# Nanobody mutants against a carrier domain-containing protein

Target, the carrier domain-containing protein from Eubacteriales: MKVVKEVNMENQIKTLLAEILVELFGIDINTLPDEARDYPLLSERFGIEPYQMIIFMETVEEKFGIRVPESAIGERKFNTFNDIAKIIISEKGE

Starting nanobody, numbered sequentially along the chain: QVQLQESGGGLVQAGGSLRLSCAASGNTSSIQYIGWYRQAPGKEREFVAAIFRGGTTFYADSVKGRFTISRDNAKNTVYLQMNSLKPEDTAVYYCASSGRTYWGQGTQVTVSS

Every structure here is a computed model, and every statement about binding is read from such models; nothing has been measured.

## 1. Tyrosine 33 to histidine

Within the binder, the tyrosine 33 to histidine change is predicted to decrease its affinity for the target sharply, so the starting design remains the incumbent. Tyr33 sits in CDR1. In the incumbent its ring lies against the target's Ile27 and Leu32, and its side chain hydrogen-bonds to the backbone of the target's Asp28. The model gives no reliable placement for His33, so its new contacts cannot be described. A likely reason is that histidine's smaller, more polar ring covers the two greasy target residues less well.

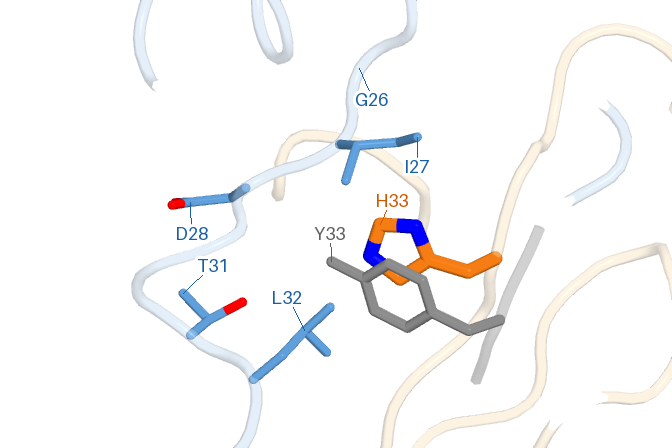
Tyrosine 33 to histidine, with the old side chain in gray, the new one in orange and the target's Gly26, Ile27, Asp28, Thr31 and Leu32 in blue. These views use one predicted model apiece and draw its polar contacts as dashes; the text follows the consensus of the predictions, so the two can differ.

## 2. Phenylalanine 52 to valine, threonine 56 to valine, serine 98 to histidine

In terms of binding, this trio of edits is predicted to be a long step backward from the running best, and the incumbent stays. In CDR2, Phe52 packs against the target's Leu32, Tyr39 and Leu41, while Thr56 touches the target's Tyr39 and hydrogen-bonds to it. Ser98, in CDR3, makes only slight contact with the target's Gly26. None of the three replacements has a trustworthy modelled position. Valine is much smaller than phenylalanine, so lost greasy contact at position 52 may contribute, but the three edits cannot be separated.

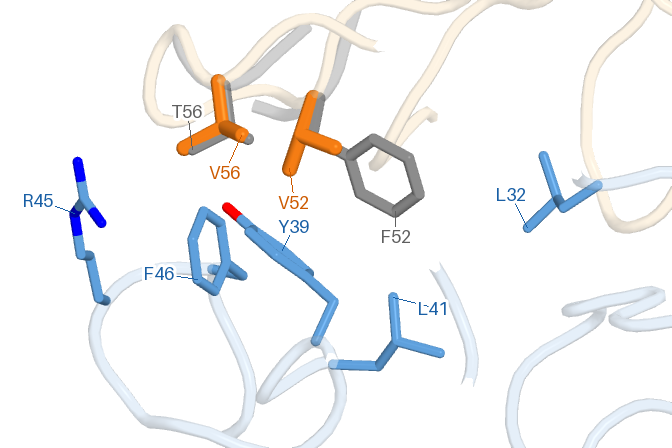
Phenylalanine 52 to valine and threonine 56 to valine, laid onto the earlier design's pose, beside the target's Leu32, Tyr39, Leu41, Arg45 and Phe46.

## 3. Glycine 54 to proline

Due to glycine 54 to proline, the interaction is predicted to be badly undermined, and the incumbent is unchanged. Gly54 lies in CDR2, where its backbone hydrogen-bonds to the target's Arg45. The mutant's interface is not modelled with enough certainty to say whether that bond survives. Glycine is the most flexible residue and proline the most rigid, so the probable problem is a loop that can no longer take the shape this contact needs.

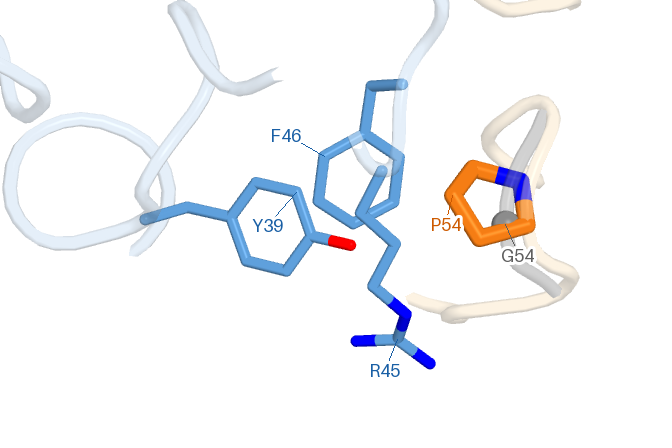
Glycine 54 to proline, laid onto the earlier design's pose, near the target's Tyr39, Arg45 and Phe46.

## 4. Tyrosine 59 to aspartate, glycine 99 to asparagine

Within the binder, the paired tyrosine 59 to aspartate and glycine 99 to asparagine change is predicted to decrease its affinity for the target severely. The incumbent holds its place. Tyr59, in CDR2, has no lasting contact with the target. Gly99, in CDR3, pairs backbone to backbone with the target's Gly26 through a hydrogen bond. The new residues cannot be placed with confidence. Asparagine adds bulk where two glycines meet closely, which may disturb that pairing, although the aspartate could equally be at fault.

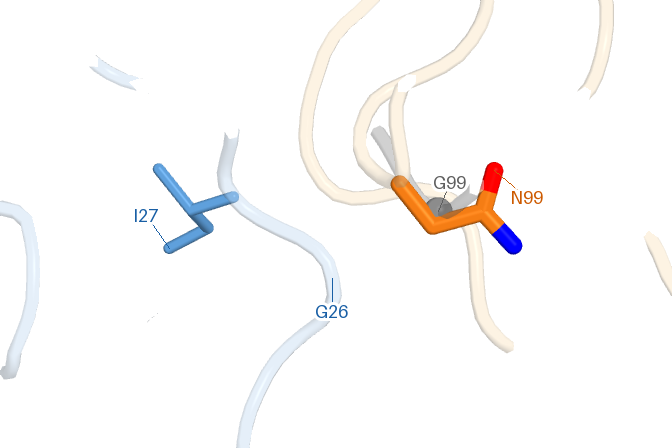
Glycine 99 to asparagine, laid onto the earlier design's pose, facing the target's Gly26 and Ile27.

## 5. Threonine 56 to leucine, arginine 100 to leucine, threonine 101 to arginine

In terms of binding, this triple mutant is predicted to be neither a gain nor a loss relative to the running best, and the incumbent is retained. Thr56 gives up its hydrogen bond to the target's Tyr39, but Leu56 still covers Tyr39, reaches the target's Arg45 and Phe46, and forms a backbone-to-backbone hydrogen bond with Arg45. In CDR3, Leu100 gains contact with the target's Thr31, whereas residue 101 has no steady contact before or after. Elsewhere, Tyr33 loses its hydrogen bond to Asp28 and its contact with Leu32. The extra greasy contact from leucine probably offsets these losses.

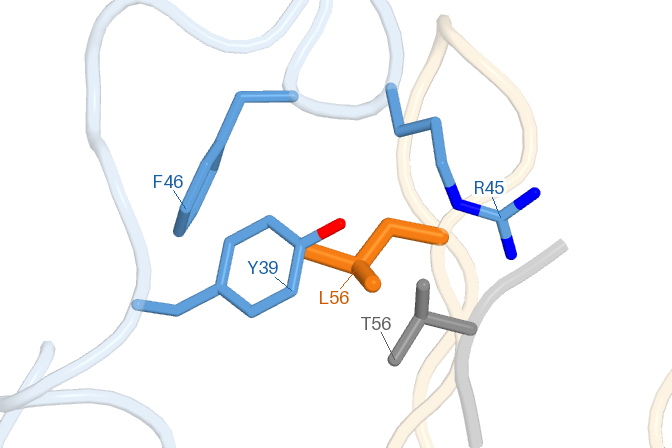
Threonine 56 to leucine, beside the target's Tyr39, Arg45 and Phe46.

## 6. Threonine 56 to glycine

Due to threonine 56 to glycine, the interaction is predicted to be undermined, and the incumbent stays. As before, Thr56 of CDR2 both touches the target's Tyr39 and hydrogen-bonds to it. The mutant's pose is too uncertain to show what replaces those contacts. Glycine has no side chain to offer Tyr39, which is the simplest explanation for the predicted loss.

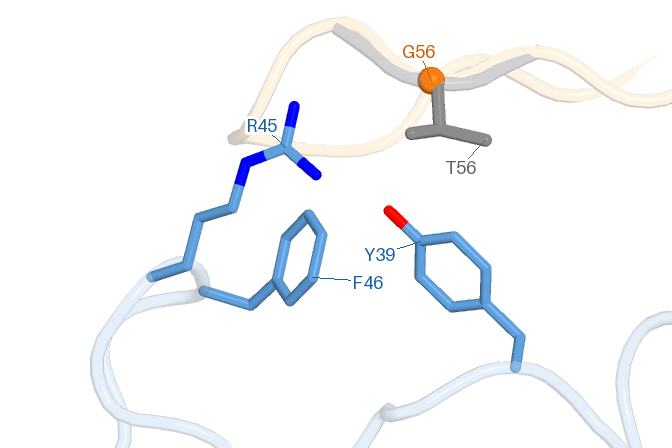
Threonine 56 to glycine, laid onto the earlier design's pose, near the target's Tyr39, Arg45 and Phe46.

## 7. Tyrosine 33 to tryptophan, glycine 54 to aspartate, phenylalanine 58 to tyrosine

Within the binder, this three-part change is predicted to decrease its affinity for the target greatly, leaving the incumbent in place. Tyr33 contacts the target's Ile27, Leu32 and Asp28, and Gly54 bonds through its backbone to the target's Arg45. Phe58, also in CDR2, fills a patch made by the target's Pro33, Glu35, Ala36 and Tyr39. All three contact points change at once, and the model settles on no dependable arrangement. The contacts do not show which edit matters most.

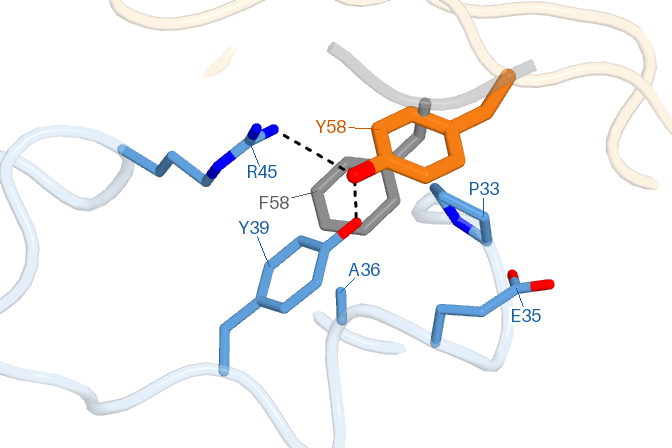
Phenylalanine 58 to tyrosine, beside the target's Pro33, Glu35, Ala36, Tyr39 and Arg45.

## 8. Phenylalanine 58 to valine

In terms of binding, phenylalanine 58 to valine is predicted to be a large step backward from the running best, so the incumbent is kept. This edit stands alone, so the predicted loss belongs to position 58. Phe58 spans the target's Pro33, Glu35, Ala36 and Tyr39; where Val58 would settle is unclear. Valine is still greasy but much smaller, which suggests that this patch needs size as well as a nonpolar surface.

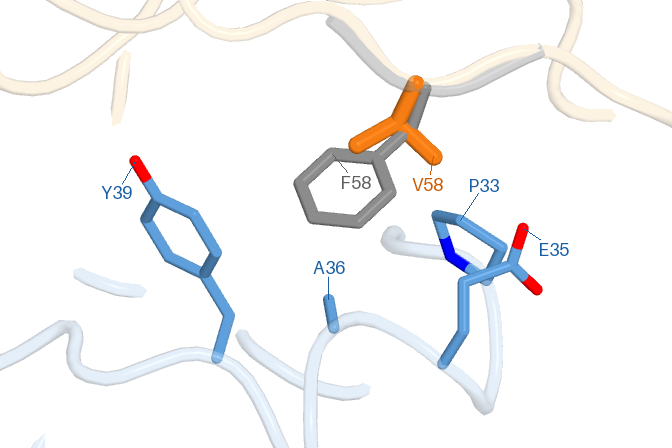
Phenylalanine 58 to valine, laid onto the earlier design's pose, against the target's Pro33, Glu35, Ala36 and Tyr39.

## 9. Arginine 53 to lysine, glycine 99 to tyrosine

Due to arginine 53 to lysine and glycine 99 to tyrosine, the interaction is predicted to be undermined, and the incumbent does not change. Arg53, in CDR2, lies against the target's Phe46. Gly99 keeps its backbone pairing with the target's Gly26 in the incumbent. Neither new residue has a reliable position. The lysine keeps the positive charge, while the tyrosine puts a large ring at a tight glycine contact, so the second edit is the likelier culprit, though this mutant does not prove it.

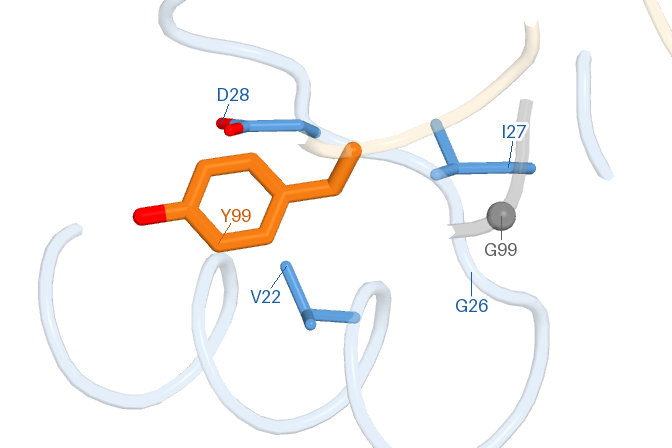
Glycine 99 to tyrosine, laid onto the earlier design's pose, near the target's Val22, Gly26, Ile27 and Asp28.

## 10. Phenylalanine 52 to tyrosine, tyrosine 59 to tryptophan

Within the binder, the phenylalanine 52 to tyrosine and tyrosine 59 to tryptophan change is predicted to decrease its affinity for the target markedly. The incumbent carries on. Phe52 rests on the target's Leu32, Tyr39 and Leu41, while Tyr59 has no steady partner on the target. The modelled interface is too unsure to report new contacts. Tyrosine adds a polar hydroxyl at a largely greasy site, which may be unwelcome, but the tryptophan could also be responsible.

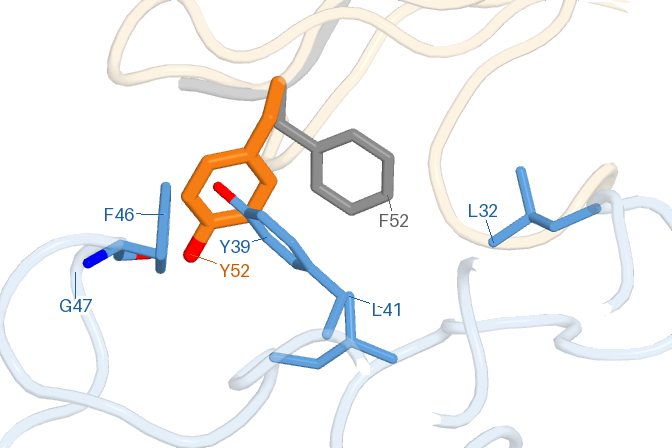
Phenylalanine 52 to tyrosine, laid onto the earlier design's pose, beside the target's Leu32, Tyr39, Leu41, Phe46 and Gly47.

## 11. Arginine 53 to phenylalanine, phenylalanine 58 to lysine, glycine 99 to tyrosine

In terms of binding, this triple mutant is predicted to be far behind the running best, and the incumbent survives. The edits affect Arg53's contact with the target's Phe46, Phe58's broad contact with the target's Pro33, Glu35, Ala36 and Tyr39, and Gly99's backbone pairing with the target's Gly26. No new contact can be assigned safely. Replacing a greasy ring with a charged chain at position 58 is a plausible cause, but the mutant does not isolate it.

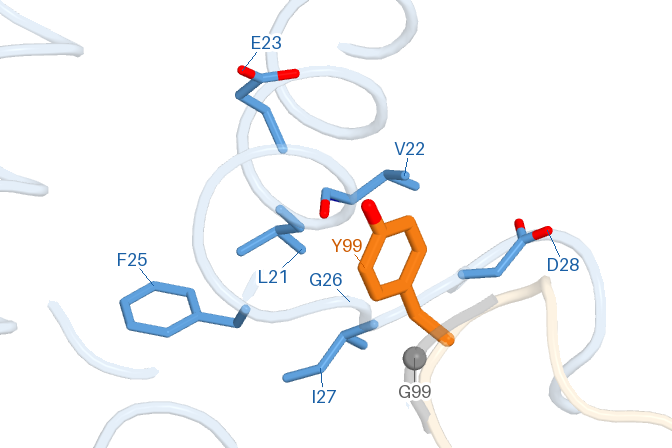
Glycine 99 to tyrosine, laid onto the earlier design's pose, near the target's Leu21, Val22, Glu23, Phe25, Gly26, Ile27 and Asp28.

## 12. Glutamine 32 to arginine, threonine 56 to serine, phenylalanine 58 to leucine

Due to these three edits, the interaction is predicted to be essentially undisturbed, and the incumbent stays. Gln32, in CDR1, only grazes the target's Phe46, Gly47 and Ile48. Arg32 hydrogen-bonds to the backbone of the target's Phe25, Phe46 and Gly47 and touches Phe25 and Ile27. Ser56 swaps Thr56's contacts with Tyr39 for a hydrogen bond to the target's Arg45. Leu58 keeps Pro33, Glu35 and Tyr39 but loses Ala36. The arginine's new bonds may compensate for weaker contact elsewhere, since leucine is smaller than phenylalanine.

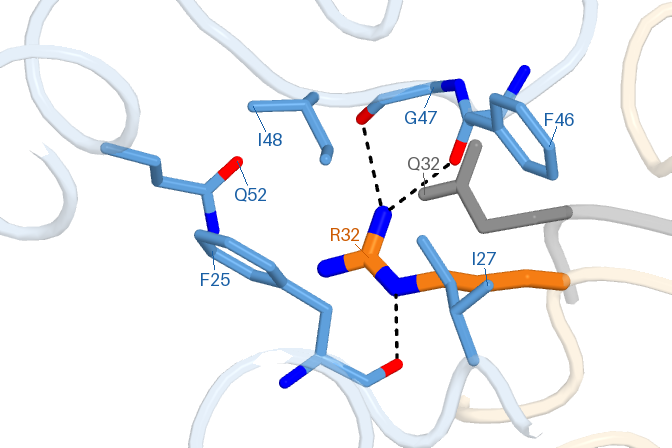
Glutamine 32 to arginine, beside the target's Phe25, Ile27, Phe46, Gly47, Ile48 and Gln52.

## 13. Glutamine 32 to methionine

Within the binder, the glutamine 32 to methionine change is predicted to increase its affinity for the target, and this mutant becomes the incumbent. Gln32 has only loose contact with the target's Phe46, Gly47 and Ile48; Met32 settles against the target's Ile27 and Gly47. Thr56 also gains contact with the target's Arg45 and Phe58 with its Phe46, while Phe52 loses Leu41. Methionine is nonpolar where glutamine is polar, so it probably suits the greasy Ile27 better. As a single edit, it can take the credit for the predicted gain.

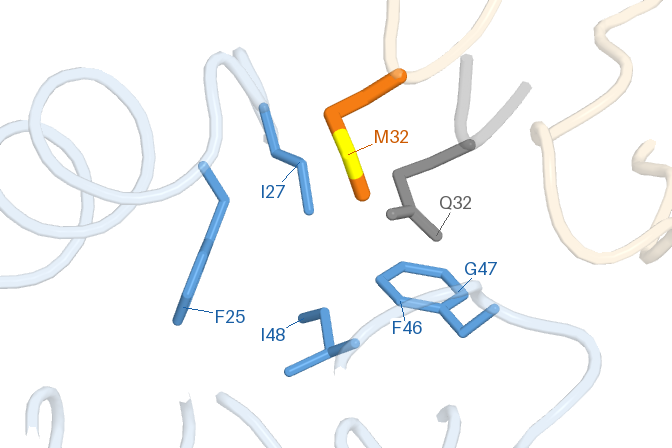
Glutamine 32 to methionine, near the target's Phe25, Ile27, Phe46, Gly47 and Ile48.

## 14. Threonine 56 to leucine, serine 98 to glycine

In terms of binding, this pair is predicted to be an improvement over the running best and becomes the new incumbent, with Met32 retained. Leu56 loses Thr56's side-chain hydrogen bond to the target's Tyr39 but keeps its contacts with Tyr39, Arg45 and Phe46, and its backbone pairing with Arg45. Residue 98 makes only slight contact with the target's Gly26 either way. Met32 gains the target's Ile48, and Gly54 gains a backbone pairing with Arg45, while Phe58 loses Tyr39 and Phe46. Leucine's larger greasy side chain may help, but the pair shares the credit.

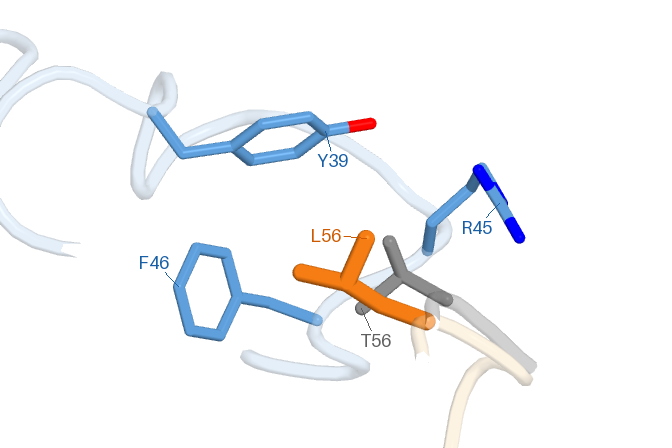
Threonine 56 to leucine, against the target's Tyr39, Arg45 and Phe46.

## 15. Methionine 32 to glycine, leucine 56 to valine, glycine 98 to serine

Due to these three edits, the interaction is predicted to be severely undermined, and the incumbent remains. Met32 touches the target's Phe25, Ile27 and Ile48, and Leu56 covers its Tyr39, Arg45 and Phe46. Gly98 contributes little direct contact. The mutant has no dependable modelled pose. Glycine removes the whole side chain at position 32 and valine shortens the one at 56, so lost greasy surface is a reasonable inference, without a way to divide the blame.

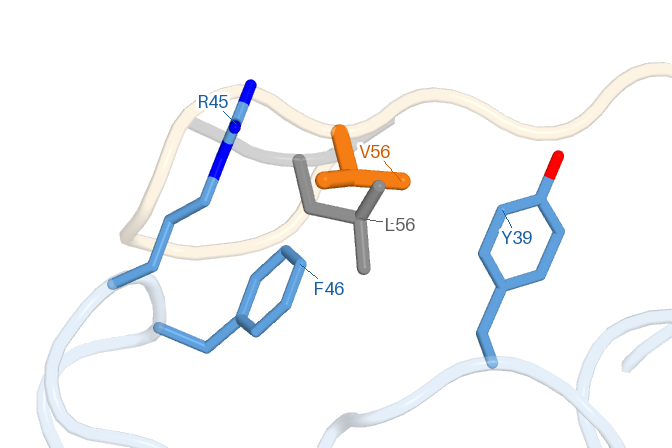
Leucine 56 to valine, beside the target's Tyr39, Arg45 and Phe46.

## 16. Glycine 54 to tyrosine, phenylalanine 58 to glutamate

Within the binder, the glycine 54 to tyrosine and phenylalanine 58 to glutamate change is predicted to decrease its affinity for the target drastically. The incumbent is untouched. Gly54 pairs through its backbone with the target's Arg45, and Phe58 covers the target's Pro33, Glu35 and Ala36. The new side chains have no settled positions. A glutamate at position 58 would bring negative charge close to the target's own Glu35, a likely source of repulsion, though Tyr54 may also do harm.

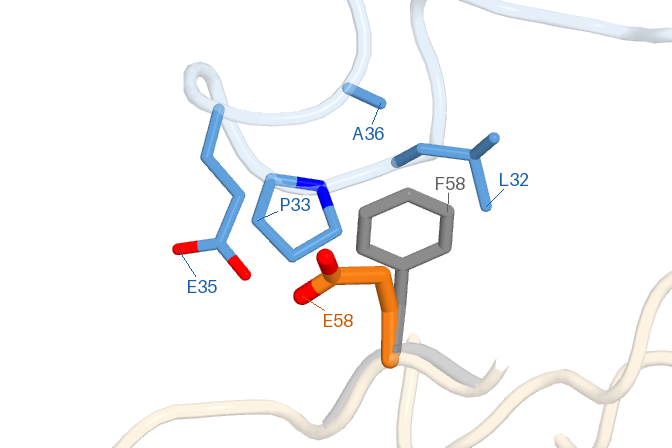
Phenylalanine 58 to glutamate, laid onto the earlier design's pose, near the target's Leu32, Pro33, Glu35 and Ala36.

## 17. Methionine 32 to arginine, glycine 54 to serine

In terms of binding, this pair is predicted to be a major step backward from the running best, so the incumbent stands. Met32 contacts the target's Phe25, Ile27 and Ile48, and Gly54 pairs with the target's Arg45 through the backbone. The model leaves the replacements' contacts unresolved. Arginine at position 32 appears in mutant 12 without a predicted net loss, so it cannot simply be called unsuitable. The contacts do not explain why this combination fares so badly.

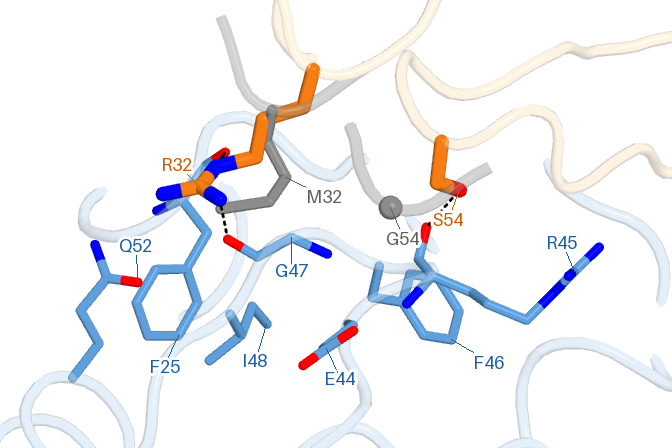
Methionine 32 to arginine and glycine 54 to serine, near the target's Phe25, Glu44, Arg45, Phe46, Gly47, Ile48 and Gln52.

## 18. Phenylalanine 58 to lysine

Due to phenylalanine 58 to lysine, the interaction is predicted to be heavily undermined, and the incumbent is kept. Here the edit is alone, so the predicted loss can be assigned to it. Phe58 lies over the target's Pro33, Glu35 and Ala36; no firm placement emerges for Lys58. A positive charge might be expected to suit Glu35, yet any such attraction evidently does not make up, in the prediction, for losing the greasy aromatic ring.

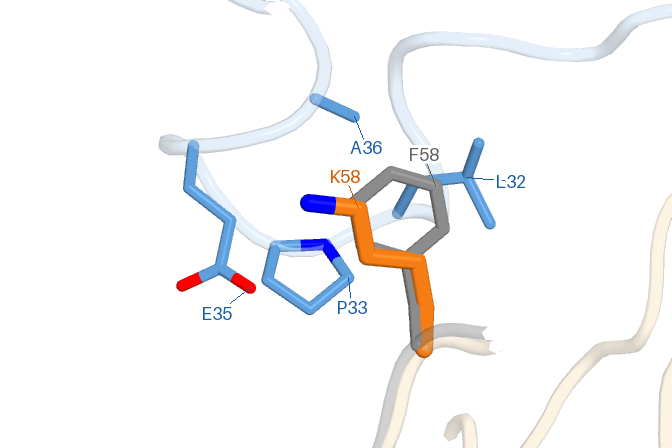
Phenylalanine 58 to lysine, laid onto the earlier design's pose, beside the target's Leu32, Pro33, Glu35 and Ala36.

## 19. Glycine 54 to lysine, glycine 99 to serine, arginine 100 to leucine

Within the binder, this three-part change is predicted to increase its affinity for the target, and the mutant becomes the incumbent. Lys54 exchanges Gly54's backbone pairing for side-chain contact with the target's Arg45. Ser99 keeps the backbone pairing with the target's Gly26 and adds contact there. Leu100 gives up Arg100's salt bridge with the target's Asp28 and barely meets it or Thr31. Tyr33 regains Leu32 and Phe58 regains Tyr39, but Met32 loses Phe25 and Tyr37 loses its contacts with Thr31. With losses and gains so mixed, the contacts do not clearly explain the prediction, and no single edit earns the credit.

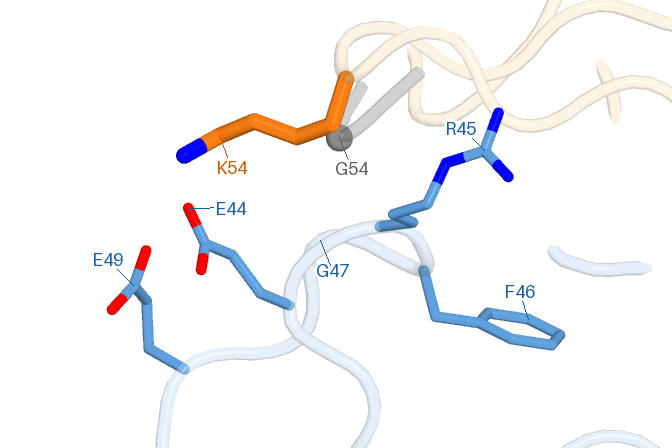
Glycine 54 to lysine, near the target's Glu44, Arg45, Phe46, Gly47 and Glu49.

## The final design

The last incumbent is the overall best, and it is predicted to bind far better than the starting nanobody. It carries methionine 32, lysine 54, leucine 56, glycine 98, serine 99 and leucine 100, and its modelled interface is held with moderate confidence.

Final nanobody: QVQLQESGGGLVQAGGSLRLSCAASGNTSSIMYIGWYRQAPGKEREFVAAIFRKGLTFYADSVKGRFTISRDNAKNTVYLQMNSLKPEDTAVYYCASGSLTYWGQGTQVTVSS

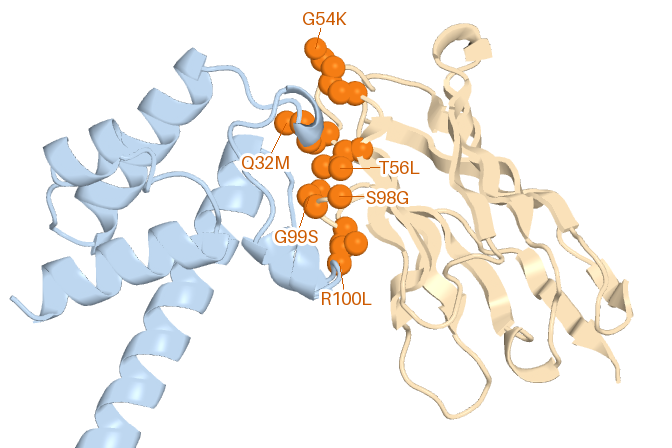
The whole final complex, with the target in pale blue, the binder in pale orange and the side chains that differ from the start as orange spheres.

## What this target wants from a binder

The predictions favor a mostly greasy binding face with a few well-placed backbone bonds. Position 58 gives the clearest lesson: keep a large, nonpolar ring over the target's Pro33, Glu35, Ala36 and Tyr39. Valine and lysine each lose heavily on their own. Leucine is tolerated only in company with other edits, and tyrosine and glutamate appear only in losing combinations.

At position 32, a nonpolar chain near the target's Ile27 is favored, and methionine earns that on its own. Arginine gives mixed results in combinations. At position 33, tyrosine is best kept against Ile27 and Leu32: histidine alone is predicted to do much worse, and tryptophan is untested alone.

Position 56 favors a side chain that covers the target's Tyr39 and reaches Arg45 and Phe46. Leucine does this in both a neutral and an improved combination, whereas glycine alone loses. Valine appears only in losing groups. Phenylalanine 52 also looks worth keeping beside Leu32, although its replacements were never tested alone.

Near the target's Arg45, proline at position 54 is to be avoided. Lysine is acceptable within the final combination, but its own effect is unknown. At position 99, a small residue that preserves the backbone pairing with the target's Gly26 is the safer choice: serine sits in the best design, while asparagine and tyrosine occur only in losing combinations.

Two contacts in the final model remain untested: Phe47 against the target's Leu32 and Pro33, and Lys64 in a salt bridge with its Glu35. Leaving both in place is the cautious course.